Interviewer: A tryptophan on a helix, beside a stretch of strand, is the most distinctive residue of this site. The target is a HicB family antitoxin from a type II toxin-antitoxin system of Planctomycetota, and the binder is a nanobody.

The target sequence is: MSHYHINIFWSEEDGAFVADAPDLESCSALGSTPEGALRELKRAMRAWMAAAKRAKRPVPPARYRPAIYQAG

The starting nanobody is: DVQLVESGGGLVQAGGSLRVSCAASGRTFSINAMGWFRQAPGKEREFVAAIRWSDGSTYYADSVKGRFTISRDSAKNTVYLQMNSLKPEDTAVYYCAAARTFVYIGGQAYFLDPYWGQGTQVTVSS

This is the structural model for those sequences.
Amino acid sequence: MSHYHINIFWSEEDGAFVADAPDLESCSALGSTPEGALRELKRAMRAWMAAAKRAKRPVPPARYRPAIYQAG
Amino acid sequence: DVQLVESGGGLVQAGGSLRVSCAASGRTFSINAMGWFRQAPGKEREFVAAIRWSDGSTYYADSVKGRFTISRDSAKNTVYLQMNSLKPEDTAVYYCAAARTFVYIGGQAYFLDPYWGQGTQVTVSS
């Protein structure tokens, strides 16, 4: 698996932790803990890759850059 | 485990409207995908509409865009499908689906290890 950026944060609206991979469209998951959300996201990422292969779609590169690394 | 109960199906004239609902119960905490699939006799089950629970984003099959609207009531763990401008080709059993997540690629939604409802019949007369 490429080194995709992963966000994990608490969602007040959902009352749960959200994990999301911004380089992979529509790829996010919920969990009761940050670790659980990450586990579910990893499952979603594997399913994403399998679906992309089945649809003969290219896998996006890992290019998300968090703000601490962005040049001004 | 997750239980899904659909309601609201029926018979309607072409051009008419119908609203179906699906209530989820049980271990719903990690459900981030809910939506609708349909199956006409002799055909494969096909994607209709989905909603991502974490951000409320909605996704549709091309054949229903502009006519169908999926929505949610998160307090009730319930999803709705408002079907307008119905056509005879919309006749099918409509199945509610729920999953921990789904992937949307190429106009299709793929639910990971989905739970299914028993289905509700929608019949559109010409």

How should we read the comparisons?

Designer: All structures and binding outcomes here are computed from models of the complex, not measured. Each variant is compared with the parent, the best design so far. Numbering is sequential along each chain, with no antibody scheme.

Interviewer: Describe the change in predicted affinity from F102W/V103Y, in CDR3.

Designer: Predicted affinity rises sharply. The starting nanobody has no reliable placement, but now its Trp102 rests against target Ser26 and Ser28, pairing backbones with Ser28. Binder Tyr103 fits against target Cys27, Ala47 and that tryptophan, Trp48. The rings plausibly anchor the loop across strand and helix, though this trial cannot divide the credit. This becomes the parent.

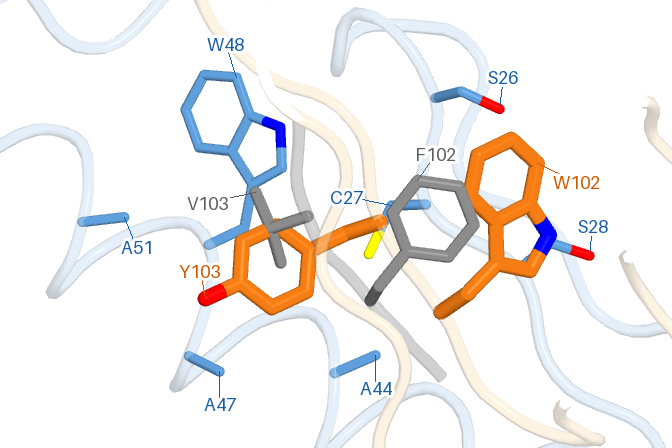
F102W/V103Y near target Ser26, Ser28 and Trp48, with old side chains gray, new ones orange and target residues blue. Dashes in these pictures mark polar contacts in a single prediction; some don't hold up in repeat predictions, and the text doesn't count them.

Interviewer: Pick the word for the Y103W variant's binding: stronger or weaker?

Designer: Much weaker, in the prediction. Binder Tyr103 sits between the target's strand and helix, and with tryptophan there, no convincing complex forms. The double ring may be too large for that space.

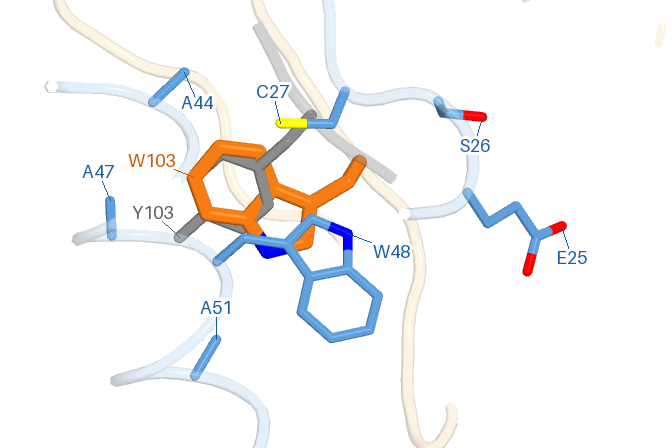
Y103W near target Cys27, Ala47 and Trp48.

Interviewer: Is T101R/Y103H going to bind the target worse?

Designer: Yes, it is predicted to be far worse, with no dependable pose. Binder Thr101 touches target Ala29 and hydrogen-bonds to Glu40. Arginine complements that charge but is much longer, while histidine offers less nonpolar surface than Tyr103. Either mutation could be responsible.

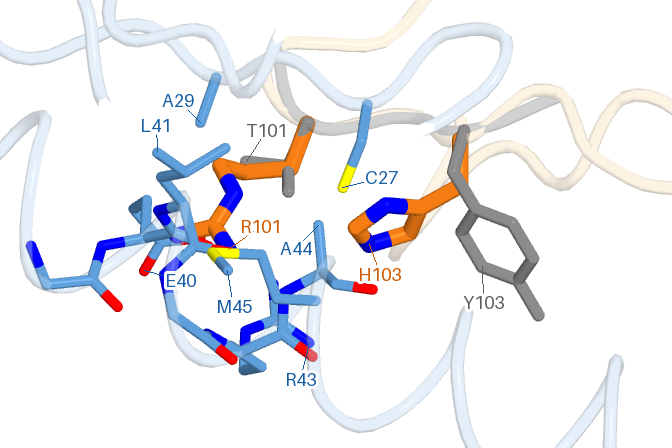
T101R/Y103H laid onto the parent's pose, near target Cys27, Ala29 and Glu40.

Interviewer: What happens to affinity with I105T, further along CDR3?

Designer: Predicted affinity falls. Binder Ile105 lies against target Trp48, Ala51, Ala52 and Arg57. Threonine keeps the Trp48 contact and hydrogen-bonds to Arg57, and binder Tyr103 gains a bond to the target's Ala47 backbone. Those bonds apparently fail to repay the lost nonpolar cover over the alanines.

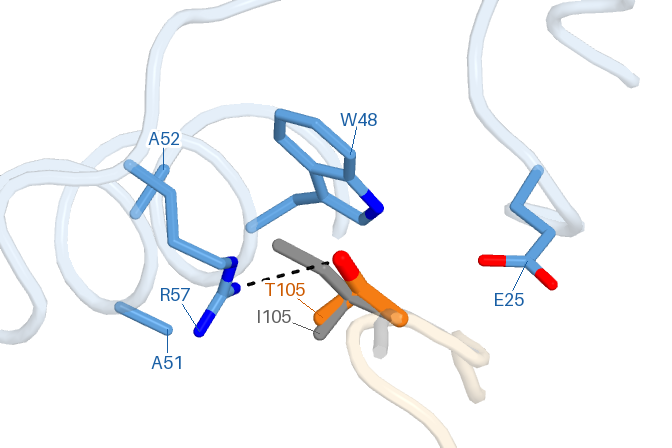
I105T near target Trp48, Ala51, Ala52 and Arg57.

Interviewer: Stronger or weaker with R100Y, also in CDR3?

Designer: Far weaker, as modelled. Tyrosine still touches target Leu30 but loses the backbone hydrogen bond that binder Arg100 makes with it. The bonds from binder Asn32 to the target's Ser28 backbone and from binder Thr101 to target Glu40 also go, suggesting that the rigid ring disturbs alignment along the strand.

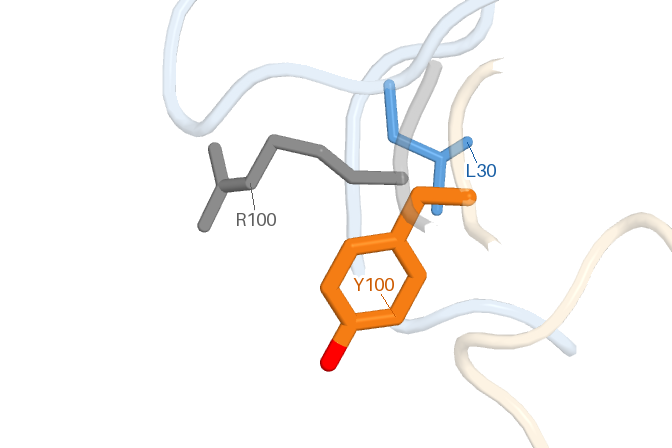
R100Y beside target Leu30.

Interviewer: Will S54G/R100K/I105Y, spanning CDR2 and CDR3, bind worse?

Designer: Yes, worse by prediction. Binder Gly54 loses serine's backbone hydrogen bond to target Asp14. Binder Lys100 keeps the backbone pairing with target Leu30 and reaches Glu40, while binder Tyr105 stays on the helix but leaves target Arg57. Despite new hydrogen bonds elsewhere, binder Arg52 loses its salt bridge to target Asp20. No single mutation can be blamed.

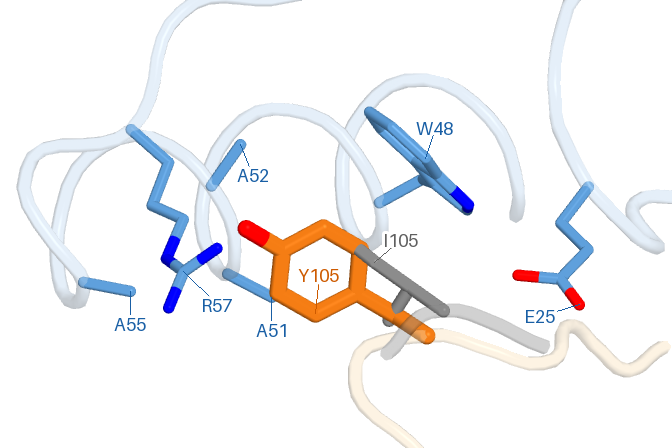
I105Y near target Trp48, Ala51, Ala52 and Arg57.

Interviewer: Describe the effect of T101W/W102N/I105F.

Designer: Predicted affinity falls steeply, and the binder has no settled position. Its small Thr101, bonded to target Glu40, becomes bulky, its Trp102 ring leaves target Ser26 and Ser28, and its Ile105 becomes aromatic. Crowding and lost packing are both possible causes.

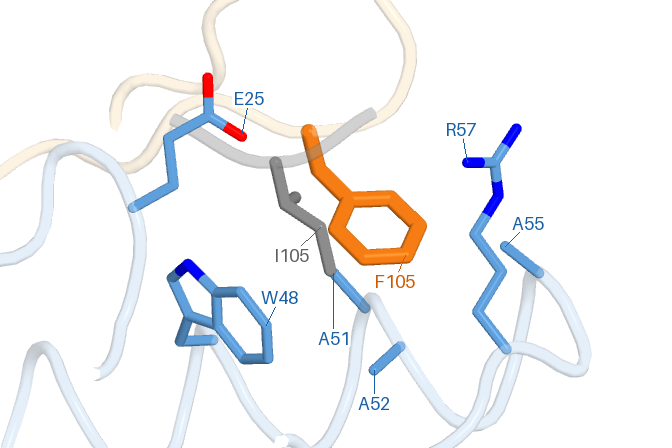
I105F near target Trp48, Ala51 and Ala52.

Interviewer: Which word suits W102F/I105T: stronger or weaker?

Designer: Weaker, by a large predicted margin. I105T alone is harmful but keeps a defined complex, whereas adding W102F leaves none. That suggests the binder's larger Trp102 ring matters against target Ser26 and Ser28, at least when helix packing is reduced.

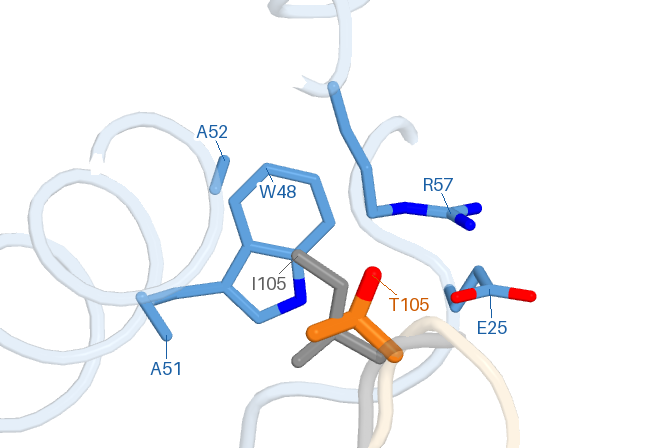
I105T laid onto the parent's pose, near target Trp48, Ala52 and Arg57.

Interviewer: Is S54Y going to bind worse?

Designer: No, better in the prediction. Binder Ser54 offers a backbone hydrogen bond to target Asp14. Tyrosine instead lies against Phe9 and Val18 on the target's strands and hydrogen-bonds to Asp20. A ring tipped with a hydroxyl seems well suited to a nonpolar patch bordered by an acid. Binder Arg52 and Trp102 also gain hydrogen bonds to target Ser26 and Ser28, respectively. The mutation is carried forward.

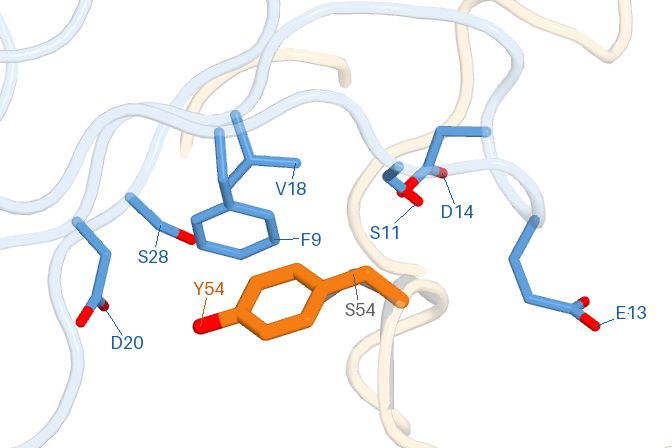
S54Y near target Phe9, Asp14, Val18 and Asp20.

Interviewer: How does affinity change with N32K, in CDR1?

Designer: Predicted affinity drops a long way. Binder Asn32 hydrogen-bonds to both the backbone and side chain of target Ser28 and touches Leu30. With lysine, the placement becomes unreliable. Its long, charged chain probably cannot replace a short amide that both donates and accepts hydrogen bonds.

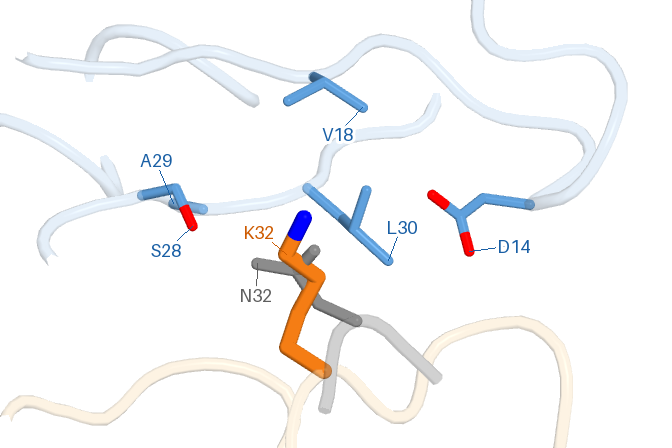
N32K near target Ser28, Ala29 and Leu30.

Interviewer: Stronger or weaker for Y54S/Y103V/G106D?

Designer: Much weaker, as computed. Binder Ser54 abandons target Phe9, Val18 and Asp20, and binder Val103 touches target Trp48 and Ala51 but leaves Cys27 and Ala47. Binder Asn32 also loses its bonds to target Ser28. In CDR3, Asp106 forms a salt bridge with target Arg57, which glycine only grazes, but that apparently cannot offset the losses.

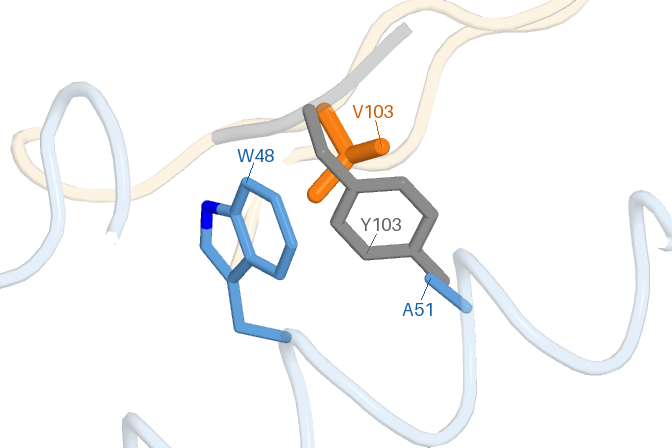
Y103V near target Trp48 and Ala51, with the parent laid onto the new pose.

Interviewer: Will S57T/R100K/G106F bind worse?

Designer: No, it is predicted to bind better. Binder Phe106 spreads over target Ala52, Ala55 and Arg57, where glycine offers almost nothing. Binder Lys100 keeps the backbone pairing with target Leu30 and lies against Leu30 and Glu40. Binder position 57, in CDR2, makes no lasting contact before or after. Extra helix coverage is a plausible explanation, but no mutation is isolated. All three enter the parent.

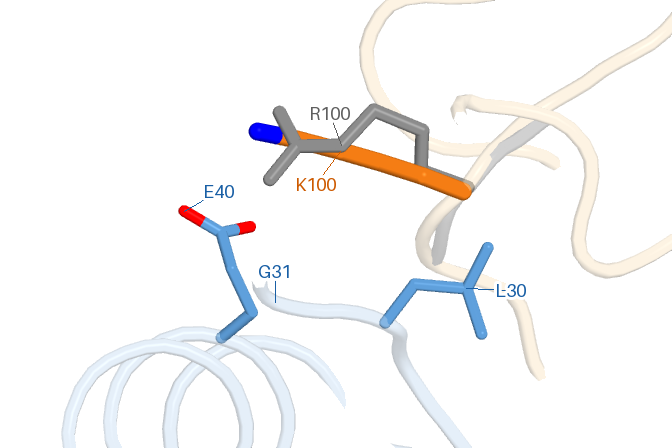
R100K near target Leu30, Gly31 and Glu40.

Interviewer: Describe the change from F29L/Y59W/T101F, one mutation in each CDR.

Designer: Predicted affinity falls heavily, leaving no trustworthy pose. In the parent, binder Phe29 only brushes the target, Tyr59 hydrogen-bonds to target Ser26, and Thr101 bonds to target Glu40. Trading those hydroxyls for bulk may be the problem, but the effects cannot be separated.

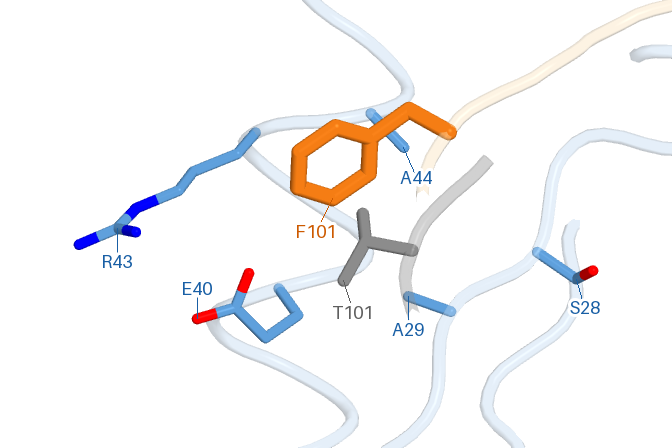
T101F near target Ala29, Glu40 and Arg43.

Interviewer: Pick the word for N32H/Y103V/I105T: stronger or weaker?

Designer: Far weaker, the prediction says. Binder His32 still touches target Ser28, but without asparagine's hydrogen bonds. Binder Val103 stays on the helix but loses target Cys27, and binder Thr105 keeps target Trp48 without Ala51 or Ala52. The fit seems to loosen on strand and helix together.

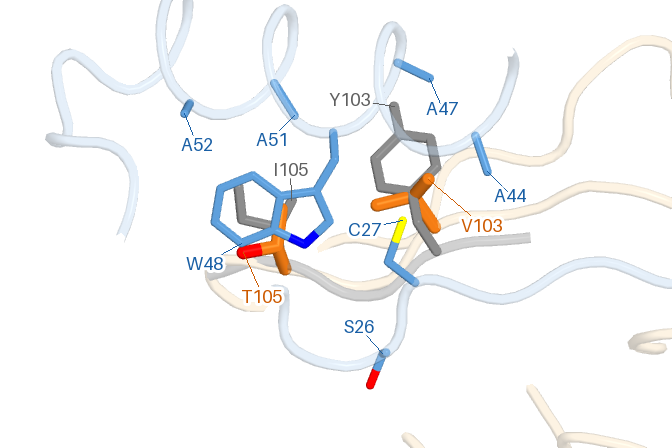
Y103V/I105T near target Cys27, Ala47, Trp48 and Ala52.

Interviewer: Is W53F/Y104I going to bind worse?

Designer: Yes, worse as modelled. In CDR2, Trp53 leans on target Glu13 and Asp14, which the smaller phenylalanine hardly reaches. In CDR3, Ile104 keeps tyrosine's contacts with target Glu25, Ser26 and Trp48, but its backbone pairing moves from Ser26 to Glu25. Either change might outweigh a new salt bridge between binder Lys100 and target Glu40.

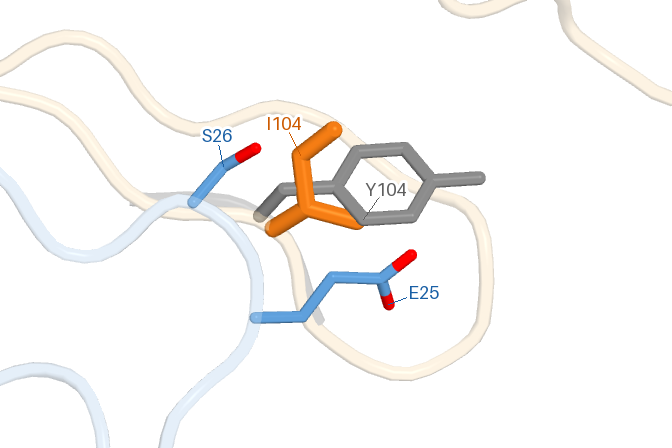
Y104I beside target Glu25 and Ser26.

Interviewer: What does S30Y/Y103L do to affinity?

Designer: Predicted affinity falls. In CDR1, Ser30 skims target Leu30, and tyrosine finds no stable partner. Binder Leu103 touches target Ala44, Ala47 and Trp48 but loses Cys27. The binder shifts, and its Asn32 loses the bonds to target Ser28. Leucine may span strand and helix less well than tyrosine, although S30Y could contribute.

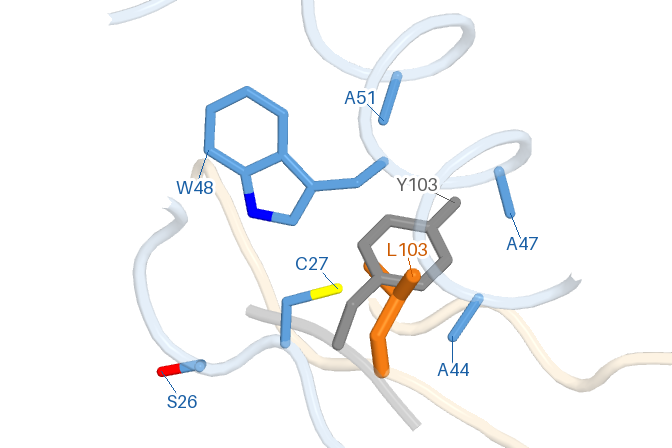
Y103L near target Cys27, Ala44, Ala47 and Trp48.

Interviewer: Stronger or weaker with Y54M?

Designer: Weaker, by prediction. Binder Met54 keeps the contact with target Phe9 but loses Val18 and the hydrogen bond to Asp20. Nonpolar character alone seems insufficient here, so tyrosine's shape, its hydroxyl or both probably matter.

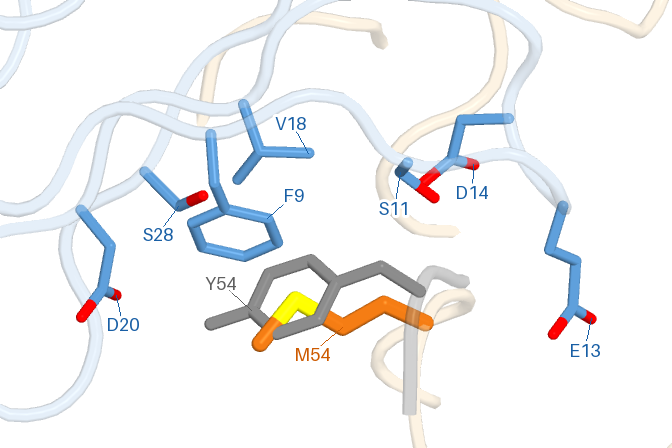
Y54M near target Phe9, Val18 and Asp20.

Interviewer: Which design comes out best overall?

Designer: The one carrying S54Y/S57T/R100K/F102W/V103Y/G106F. It has a confidently modelled interface and far better predicted binding than the start.

Its sequence is: DVQLVESGGGLVQAGGSLRVSCAASGRTFSINAMGWFRQAPGKEREFVAAIRWYDGTTYYADSVKGRFTISRDSAKNTVYLQMNSLKPEDTAVYYCAAAKTWYYIFGQAYFLDPYWGQGTQVTVSS

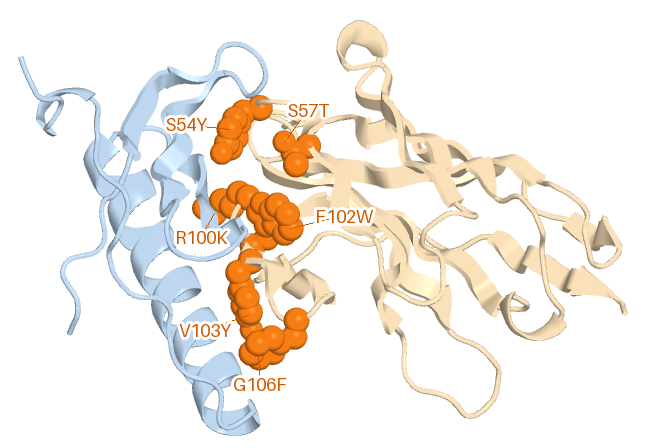
The whole final complex, with the target pale blue, the binder pale orange and side chains that differ from the start as orange spheres.

Interviewer: What does this target want from a binder?

Designer: The predictions favor a CDR3 that pairs its backbone with the target's strand while covering the helix. Binder Lys100, Trp102 and Tyr104 pair with target Leu30, Ser28 and Ser26, respectively. Binder position 100 accommodates a flexible lysine or arginine, and 102 favors a large aromatic. Around target Trp48 and the nearby alanines, the preferred binder residues are Tyr103, which also reaches target Cys27, nonpolar Ile105 and, less certainly, Phe106.

They also favor compact hydrogen-bonding residues, with binder Asn32 facing target Ser28 and binder Thr101 facing target Glu40. In CDR2, Tyr54 suits target Phe9, Val18 and Asp20, while the neighboring Trp53 covers the target's acidic loop.

On the binder, single mutations argue against lysine at 32, methionine or serine at 54, tyrosine at 100, tryptophan at 103 and threonine at 105. Bulk at 101 and smaller residues at 103 look unfavorable too, though only in combinations. The predictions discourage giving up close packing or strand hydrogen bonds for a new polar contact elsewhere.